Shaping a nanobody against a bacterial nucleotidyltransferase domain

The target was a bacterial nucleotidyltransferase domain-containing protein, of which the sequence used may represent a single domain. The site considered here comprised a helix bearing both charged and hydrophobic side chains, the loop after it, and a strand and tail near the C-terminus.

Target sequence: MIKKNENPSNGLSQDDKESIVRILLEQKTIEKILLFGSRARKDYKSTSDIDIAIVDAQWTDRDINLAKDALEEKIKTPLKIDLVNYHGLKNERLKQHILGDGQVLYDSRKNP

The binder was a nanobody (VHH) of 112 residues, with this starting sequence: EVQLVESGGGLVQAGGSLRLSCVASGIGASLNAMAWYRQPPGNERDWVATIVNGRRFYADSVKGRFTVSRDNAKNTLYLQMNSLEPEDTATYYCWDTGRRIWGQGTLVTVSS

In silico complex, binder last:
Amino acid sequence: MIKKNENPSNGLSQDDKESIVRILLEQKTIEKILLFGSRARKDYKSTSDIDIAIVDAQWTDRDINLAKDALEEKIKTPLKIDLVNYHGLKNERLKQHILGDGQVLYDSRKNP
Amino acid sequence: EVQLVESGGGLVQAGGSLRLSCVASGIGASLNAMAWYRQPPGNERDWVATIVNGRRFYADSVKGRFTVSRDNAKNTLYLQMNSLEPEDTATYYCWDTGRRIWGQGTLVTVSS
């Protein structure tokens, strides 16, 4: 299947981006959603995972788990989506990569 | 306990318009993330539209024809349906994503 309107900087179709953002926002309010990993670094293959970070101090590990379940149930892409709680990460190198390389999928201050 | 009651369904000819309403009532009945789903005869419920934090999301099949909106003062969710097609025939349900409750549904029949 040919994906329409893929963002050339990360290979994520607009439909997939909108679905991810919609499903996550349906769970709980979110300050920011970042794409990270190989897609954010422009170092991806068409089969690369979609690595997503939730940046919101009010999100818990339970919130992440429920959101992962919702993504698995509702998303139509066959690609694996990895979801992490940015503020819950203990690996400082990973946190720095997320902020340094991350691409913004949603920002509550710009998209109320 | 919060209850959702849909209304505004009915019989309409193709090309016509309808506006559905979903009123939330009960203690603490404020709207947050709300959605419309529809169940065509003999089929599963399909997602139609979501409104959350002022953002609106639509299934491809209804983009440009349907508009979701809400009136927080009345705790009412709306679905404006224009350019209706026979394939839009379904029972329409509103869904409160935070409370995970369904309304009882309102039937829309679009005749050719």

Residues are numbered sequentially along each chain, not by an antibody scheme. All structures and binding effects were computed, and only experiments could confirm them. Each candidate was made from the best design so far, called the current lead, and compared with it.

The first candidate carried Asn53His in the binder's CDR2. The starting design had no reliable placement on the target, so Asn53 had no assignable contacts. The variant was predicted to bind less strongly than the current lead. It could not be placed reliably either, leaving no structural explanation, and Asn53 was kept.

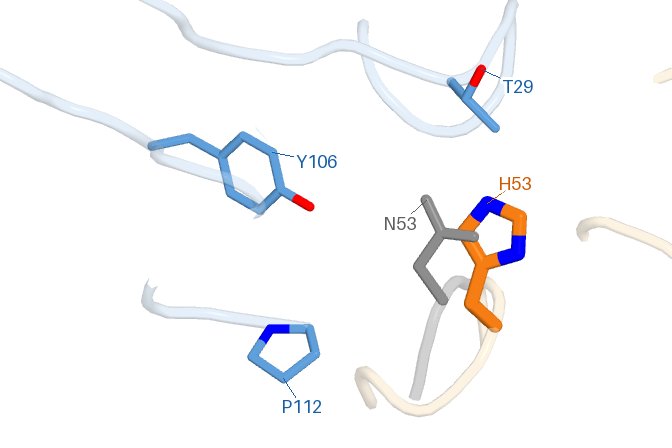
Asn53His is shown with target Thr29, Tyr106 and Pro112, with the old side chain in gray, the new one in orange and target residues in blue. Dashes in these pictures mark polar contacts in a single prediction; the text follows the consensus of the predictions, so the two can differ.

The next candidate was Thr97Phe + Arg100Lys in CDR3, where neither original residue had a defined partner. The predicted verdict was better binding, and both mutations entered the current lead. The nanobody now adopted a definite pose, with Phe97 against target Glu26 and Lys100 making no persistent contact. An aromatic ring can cover the methylene groups of a glutamate, which suggested a role for Phe97, but this candidate alone could not separate the two mutations.

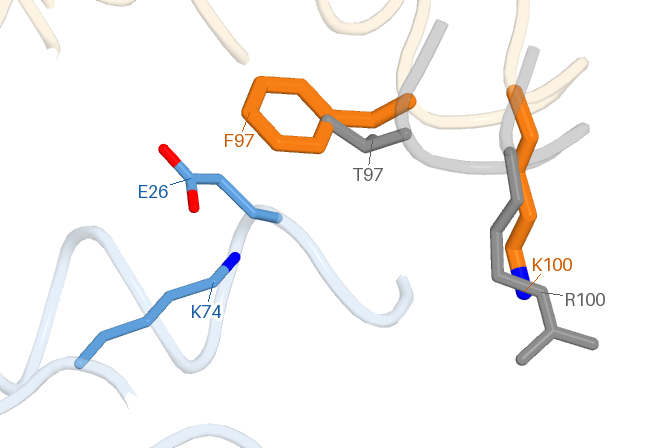
Thr97Phe + Arg100Lys is shown with target Glu26 and Lys74.

Phe57Tyr altered a CDR2 ring that rested on Val21, Arg22 and Leu25 of the target helix. When introduced into the binder, it greatly impaired predicted binding. The model no longer settled on a pose, and Phe57 stayed. Tyrosine adds only a hydroxyl, so that group may have lacked room or a hydrogen-bonding partner on this partly hydrophobic surface.

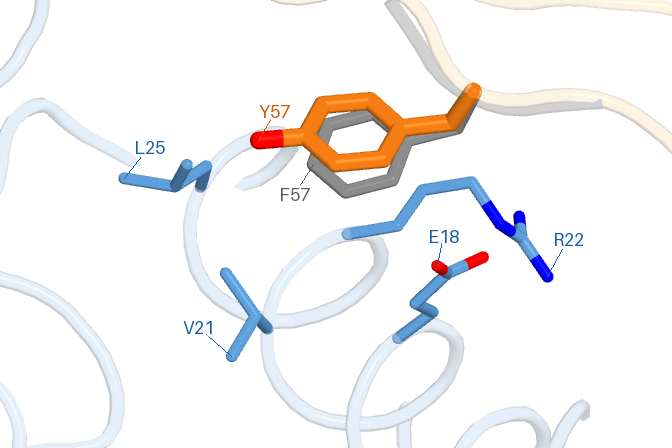
Phe57Tyr is overlaid on the earlier pose with target Glu18, Val21, Arg22 and Leu25.

Arg55Tyr replaced a CDR2 arginine that lay against target Tyr106. With this mutation, binding was expected to improve greatly, and the candidate became the current lead. Tyr55 contacted both Tyr106 and Pro112 of the target and formed a hydrogen bond to the backbone of its Lys110. Binder Asn53 also gained a hydrogen bond to target Tyr106. A rigid aromatic side chain probably fitted the tyrosine and proline rings better than a flexible, charged one had.

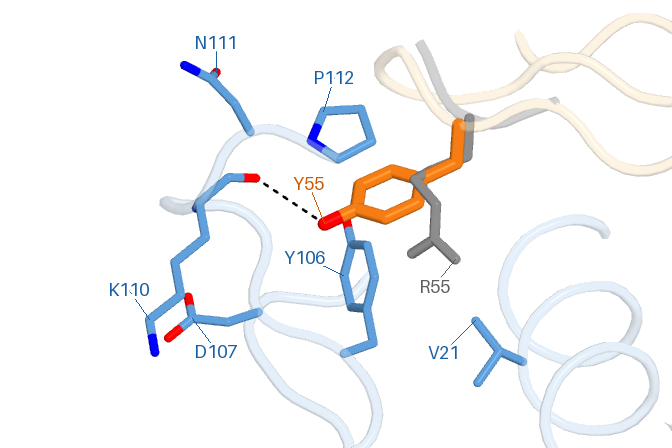
Arg55Tyr is shown with target Val21, Tyr106, Asp107, Lys110, Asn111 and Pro112.

Phe97Leu exchanged the ring lying on target Glu26 for a smaller aliphatic group. The variant was computed to bind far less strongly than the current lead and was set aside. It had no dependable pose to inspect, but the result suggested that hydrophobicity alone was insufficient at this position.

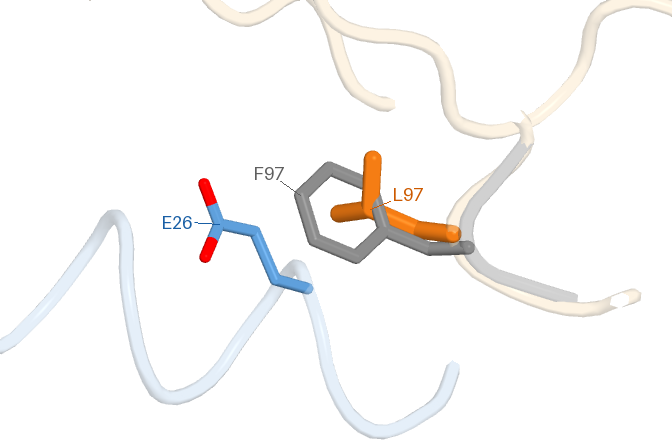
Phe97Leu is overlaid on the earlier pose beside target Glu26.

Ser30Asn + Ala33Tyr changed CDR1, where Ser30 made no lasting contact and Ala33 only grazed target Leu25. The prediction was much worse binding, and neither mutation was kept. The binding geometry became uncertain. A tyrosine in the space of an alanine could have crowded the helix, although the loss could not be assigned to either mutation alone.

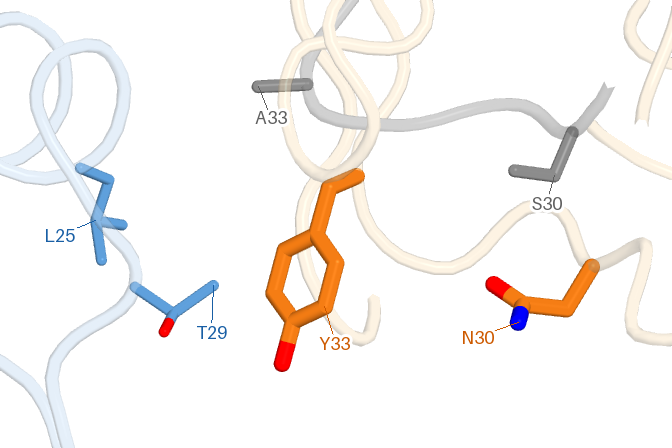
Ser30Asn + Ala33Tyr is shown with target Leu25 and Thr29.

Phe97Thr restored the starting residue in place of the ring that touched target Glu26. In this binder, the mutation severely impaired modelled binding and was discarded. The defined pose disappeared even though Lys100 and Tyr55 remained. This reversion isolated position 97 and supported the inference that phenylalanine had contributed to the gain from the earlier double mutation.

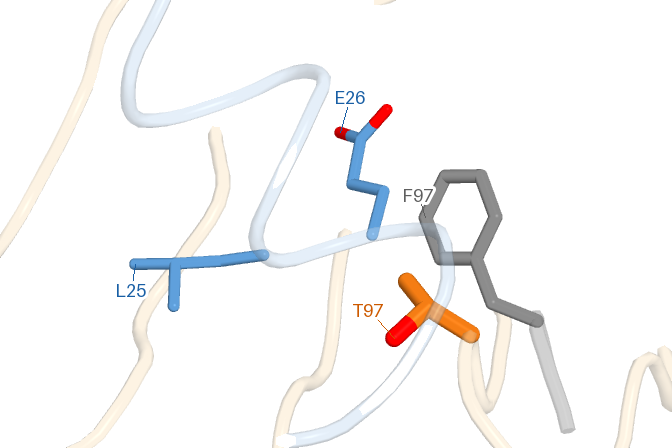
Phe97Thr is shown with target Leu25 and Glu26.

Phe97Ile put a beta-branched hydrophobic residue at the same contact with target Glu26. Binding was expected to weaken sharply, so the current lead stood. This variant did retain a pose, in which Ile97 merely brushed target Leu25. Binder Trp47 gained a hydrogen bond to target Glu26, but binder Thr50 lost its packing against that residue. Binder Lys63 lost a salt bridge to target Glu18, and binder Asp60 no longer sat near the like-charged target Asp15. The ring thus seemed to help position the wider interface.

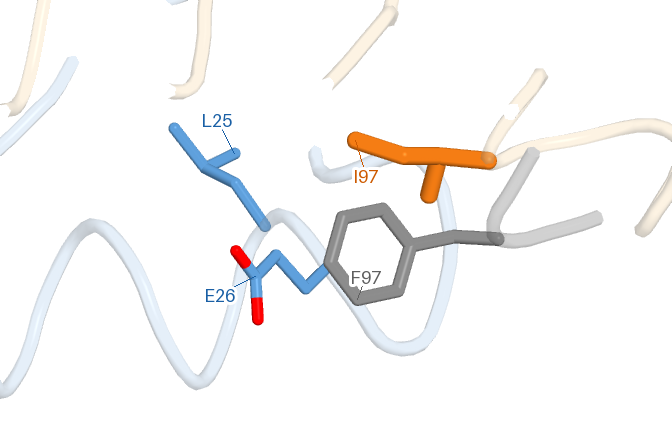
Phe97Ile is shown with target Leu25 and Glu26.

Phe97Trp enlarged the aromatic group that met target Glu26. The variant was predicted to bind much less strongly than the current lead and was dropped. No convincing placement emerged. Aromatic character was apparently not enough either, perhaps because the indole was too large for the available space.

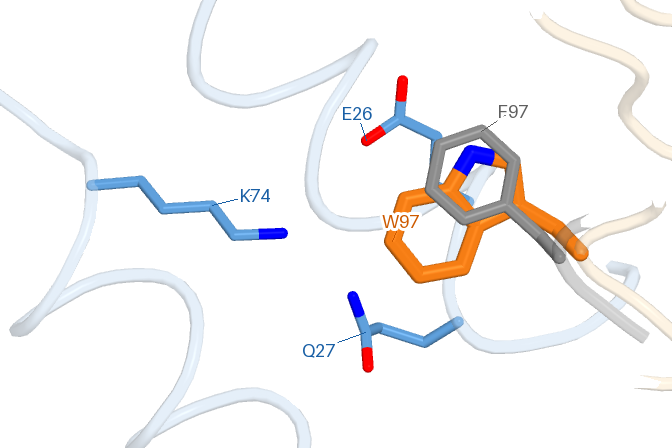
Phe97Trp is shown with target Glu26, Gln27 and Lys74.

Phe97Lys placed a positive charge where the ring had contacted the negatively charged target Glu26. The computed verdict was far worse binding, and the mutation was rejected. With no trustworthy pose, there was no evidence of a salt bridge. An exposed charge pair often yields little energy in water, and it may have been a poor substitute for the packing of a ring.

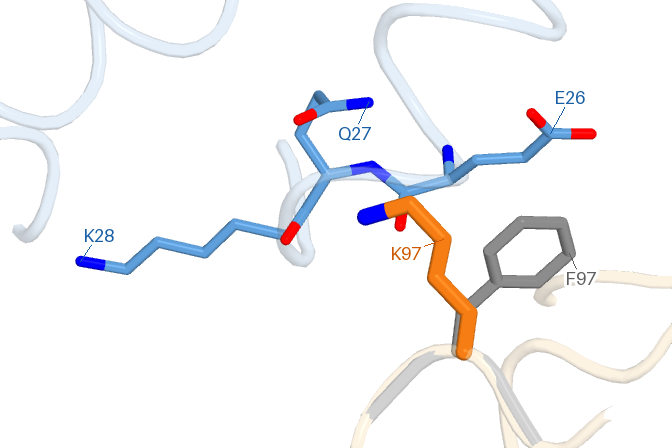
Phe97Lys is overlaid on the earlier pose with target Glu26, Gln27 and Lys28.

Phe97Tyr added a hydroxyl to the ring resting on target Glu26. When introduced, it greatly reduced predicted binding, and phenylalanine was retained. The variant could not be positioned with confidence. As at position 57, the extra length or the cost of burying a polar group may have been responsible.

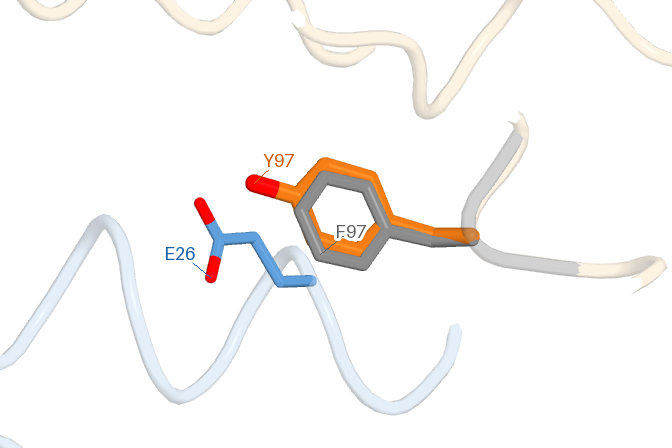
Phe97Tyr is overlaid on the earlier pose beside target Glu26.

Tyr55Lys changed the binder residue that contacted target Tyr106 and Pro112 and bonded to the Lys110 backbone. With lysine there, binding was expected to weaken greatly, so Tyr55 stayed. The model gave no clear binding mode. Both lysine and arginine had now fared far worse than tyrosine, consistent with a patch that preferred a ring to a long cationic chain.

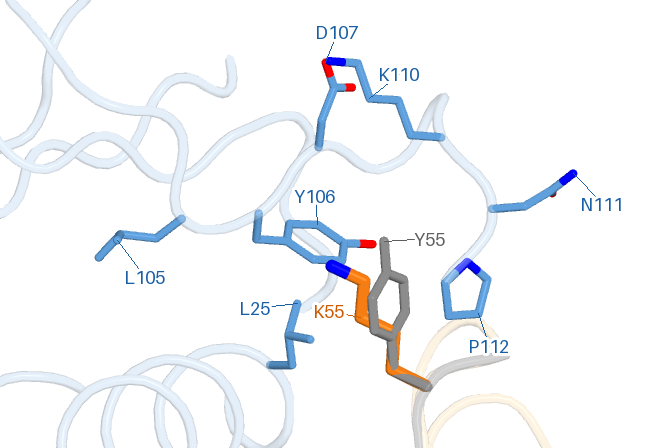
Tyr55Lys is overlaid on the earlier pose with target residues including Tyr106, Lys110, Asn111 and Pro112.

Val52Ala shortened a CDR2 side chain that lay against target Leu25. The variant was computed to bind less strongly than the current lead and was not carried forward. Ala52 still touched Leu25, and binder Tyr55 gained a contact with target Asn111. Alanine probably buried less of the leucine than valine had, so the contact survived but contributed less.

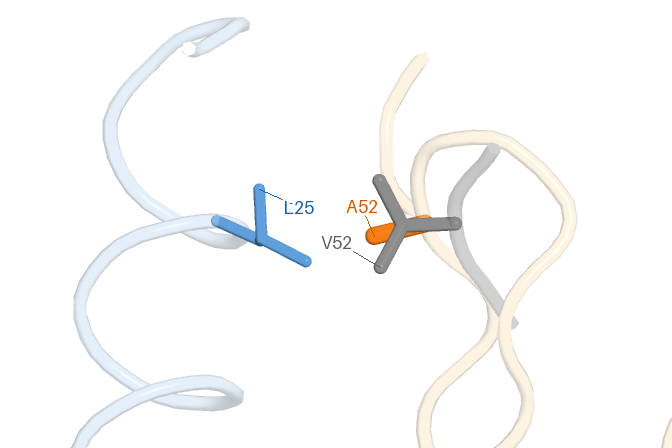
Val52Ala is shown with target Leu25.

Val52Leu + Phe57Glu altered two contacts with the helix. In the current lead, Val52 touched target Leu25, while Phe57 lay on target Glu18 and Arg22. The prediction was far worse binding, and both mutations were discarded. No reliable pose remained. Glutamate removed a ring and could have been repelled by Glu18, while leucine may have been too bulky, but their effects were not separated.

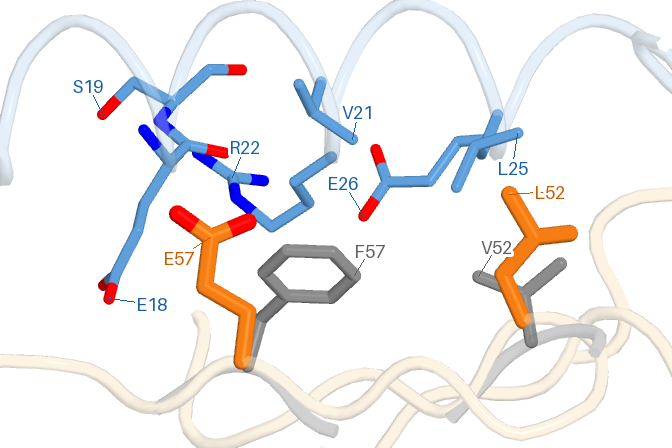
Val52Leu + Phe57Glu is overlaid on the earlier pose with target residues including Glu18, Val21, Arg22 and Leu25.

Phe97Met substituted a flexible, sulfur-containing chain for the ring on target Glu26. Introducing it severely impaired modelled binding, and the current lead was unchanged. The variant's placement was uncertain. Methionine is hydrophobic and approaches phenylalanine in volume, so the result pointed to a need for the flat, rigid shape of the phenyl group.

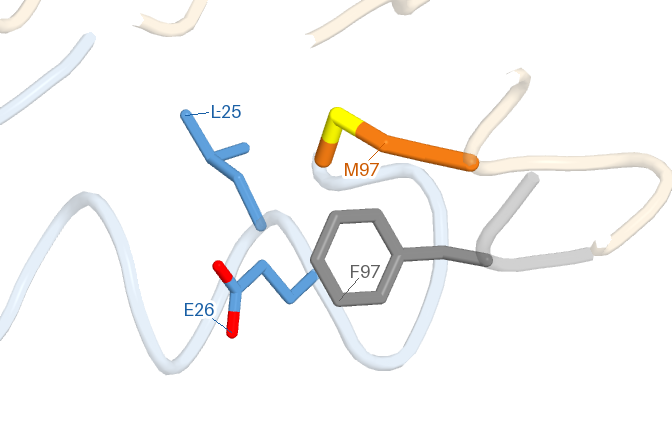
Phe97Met is shown with target Leu25 and Glu26.

Gly98Tyr added a large side chain in CDR3, where glycine had made no consistent contact with the target. With this mutation, binding was expected to improve, and the candidate became the current lead. Tyr98 lay along target Gln27, Lys28 and Thr29 and formed hydrogen bonds to the backbone of target Leu25 and Thr29. Elsewhere, binder Lys63 lost its salt bridge to target Glu18, and binder Asp60 was no longer close to target Asp15. The gain probably came from engaging the loop after the helix, perhaps helped by reduced repulsion between the aspartates.

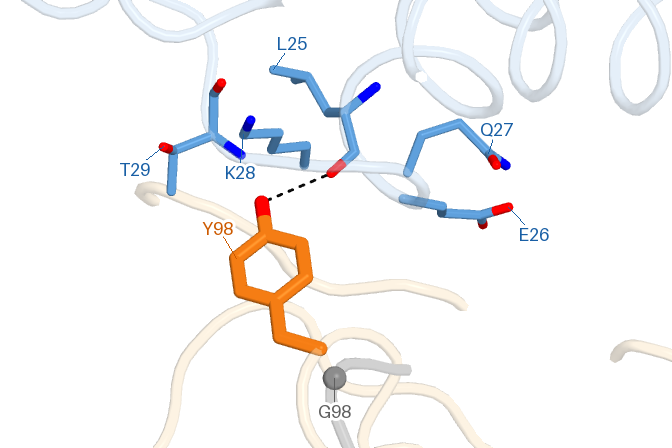
Gly98Tyr is shown with target Leu25, Glu26, Gln27, Lys28 and Thr29.

The best design overall therefore carried Arg55Tyr + Thr97Phe + Gly98Tyr + Arg100Lys. It was predicted to bind far better than the starting nanobody, with a confidently modelled interface.

Final sequence: EVQLVESGGGLVQAGGSLRLSCVASGIGASLNAMAWYRQPPGNERDWVATIVNGYRFYADSVKGRFTVSRDNAKNTLYLQMNSLEPEDTATYYCWDFYRKIWGQGTLVTVSS

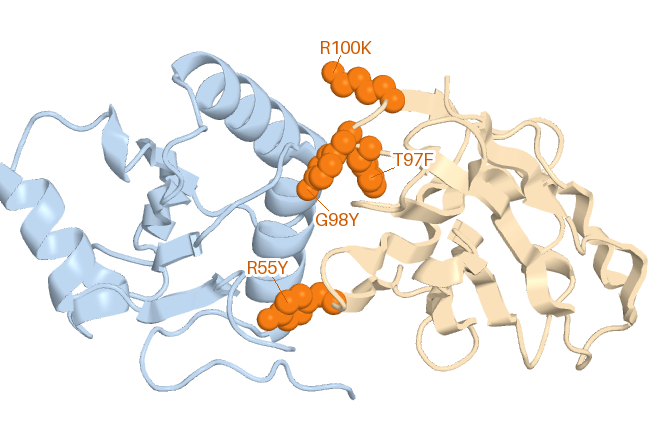
The whole final complex is shown with the target in pale blue, the binder in pale orange and the side chains that differ from the start as orange spheres.

Against this target, the predictions favored four aromatic residues on the binder. Phe57 covered target Glu18 and Arg22, and Phe97 covered target Glu26 further along the helix. Tyr55 met target Tyr106 and Pro112, although its earlier backbone hydrogen bond was not seen in the final model. Tyr98 combined packing with backbone hydrogen bonds where the helix ran into the loop.

Around these rings, the models favored valine at binder position 52 against target Leu25, and kept Asn53 hydrogen-bonded to target Tyr106. Binder Thr50 contacted target Arg22 and bonded to Glu26, framework Trp47 rested on target Arg22, and framework Lys63 now paired with target Asp15, although none of these three was varied. Binder Lys100 had no demonstrated role.

The predictions disfavored every replacement tried for Phe97, whether smaller, larger, polar or charged. They also argued against a hydroxyl on Phe57, a long positive side chain at position 55 and alanine at position 52. Histidine at position 53 fared worse in the starting design, while Ser30Asn + Ala33Tyr and Val52Leu + Phe57Glu were disfavored only as pairs. Despite the many charges on the helix, the computed preference was for plain phenyl rings against it, with tyrosines at the edges of the site.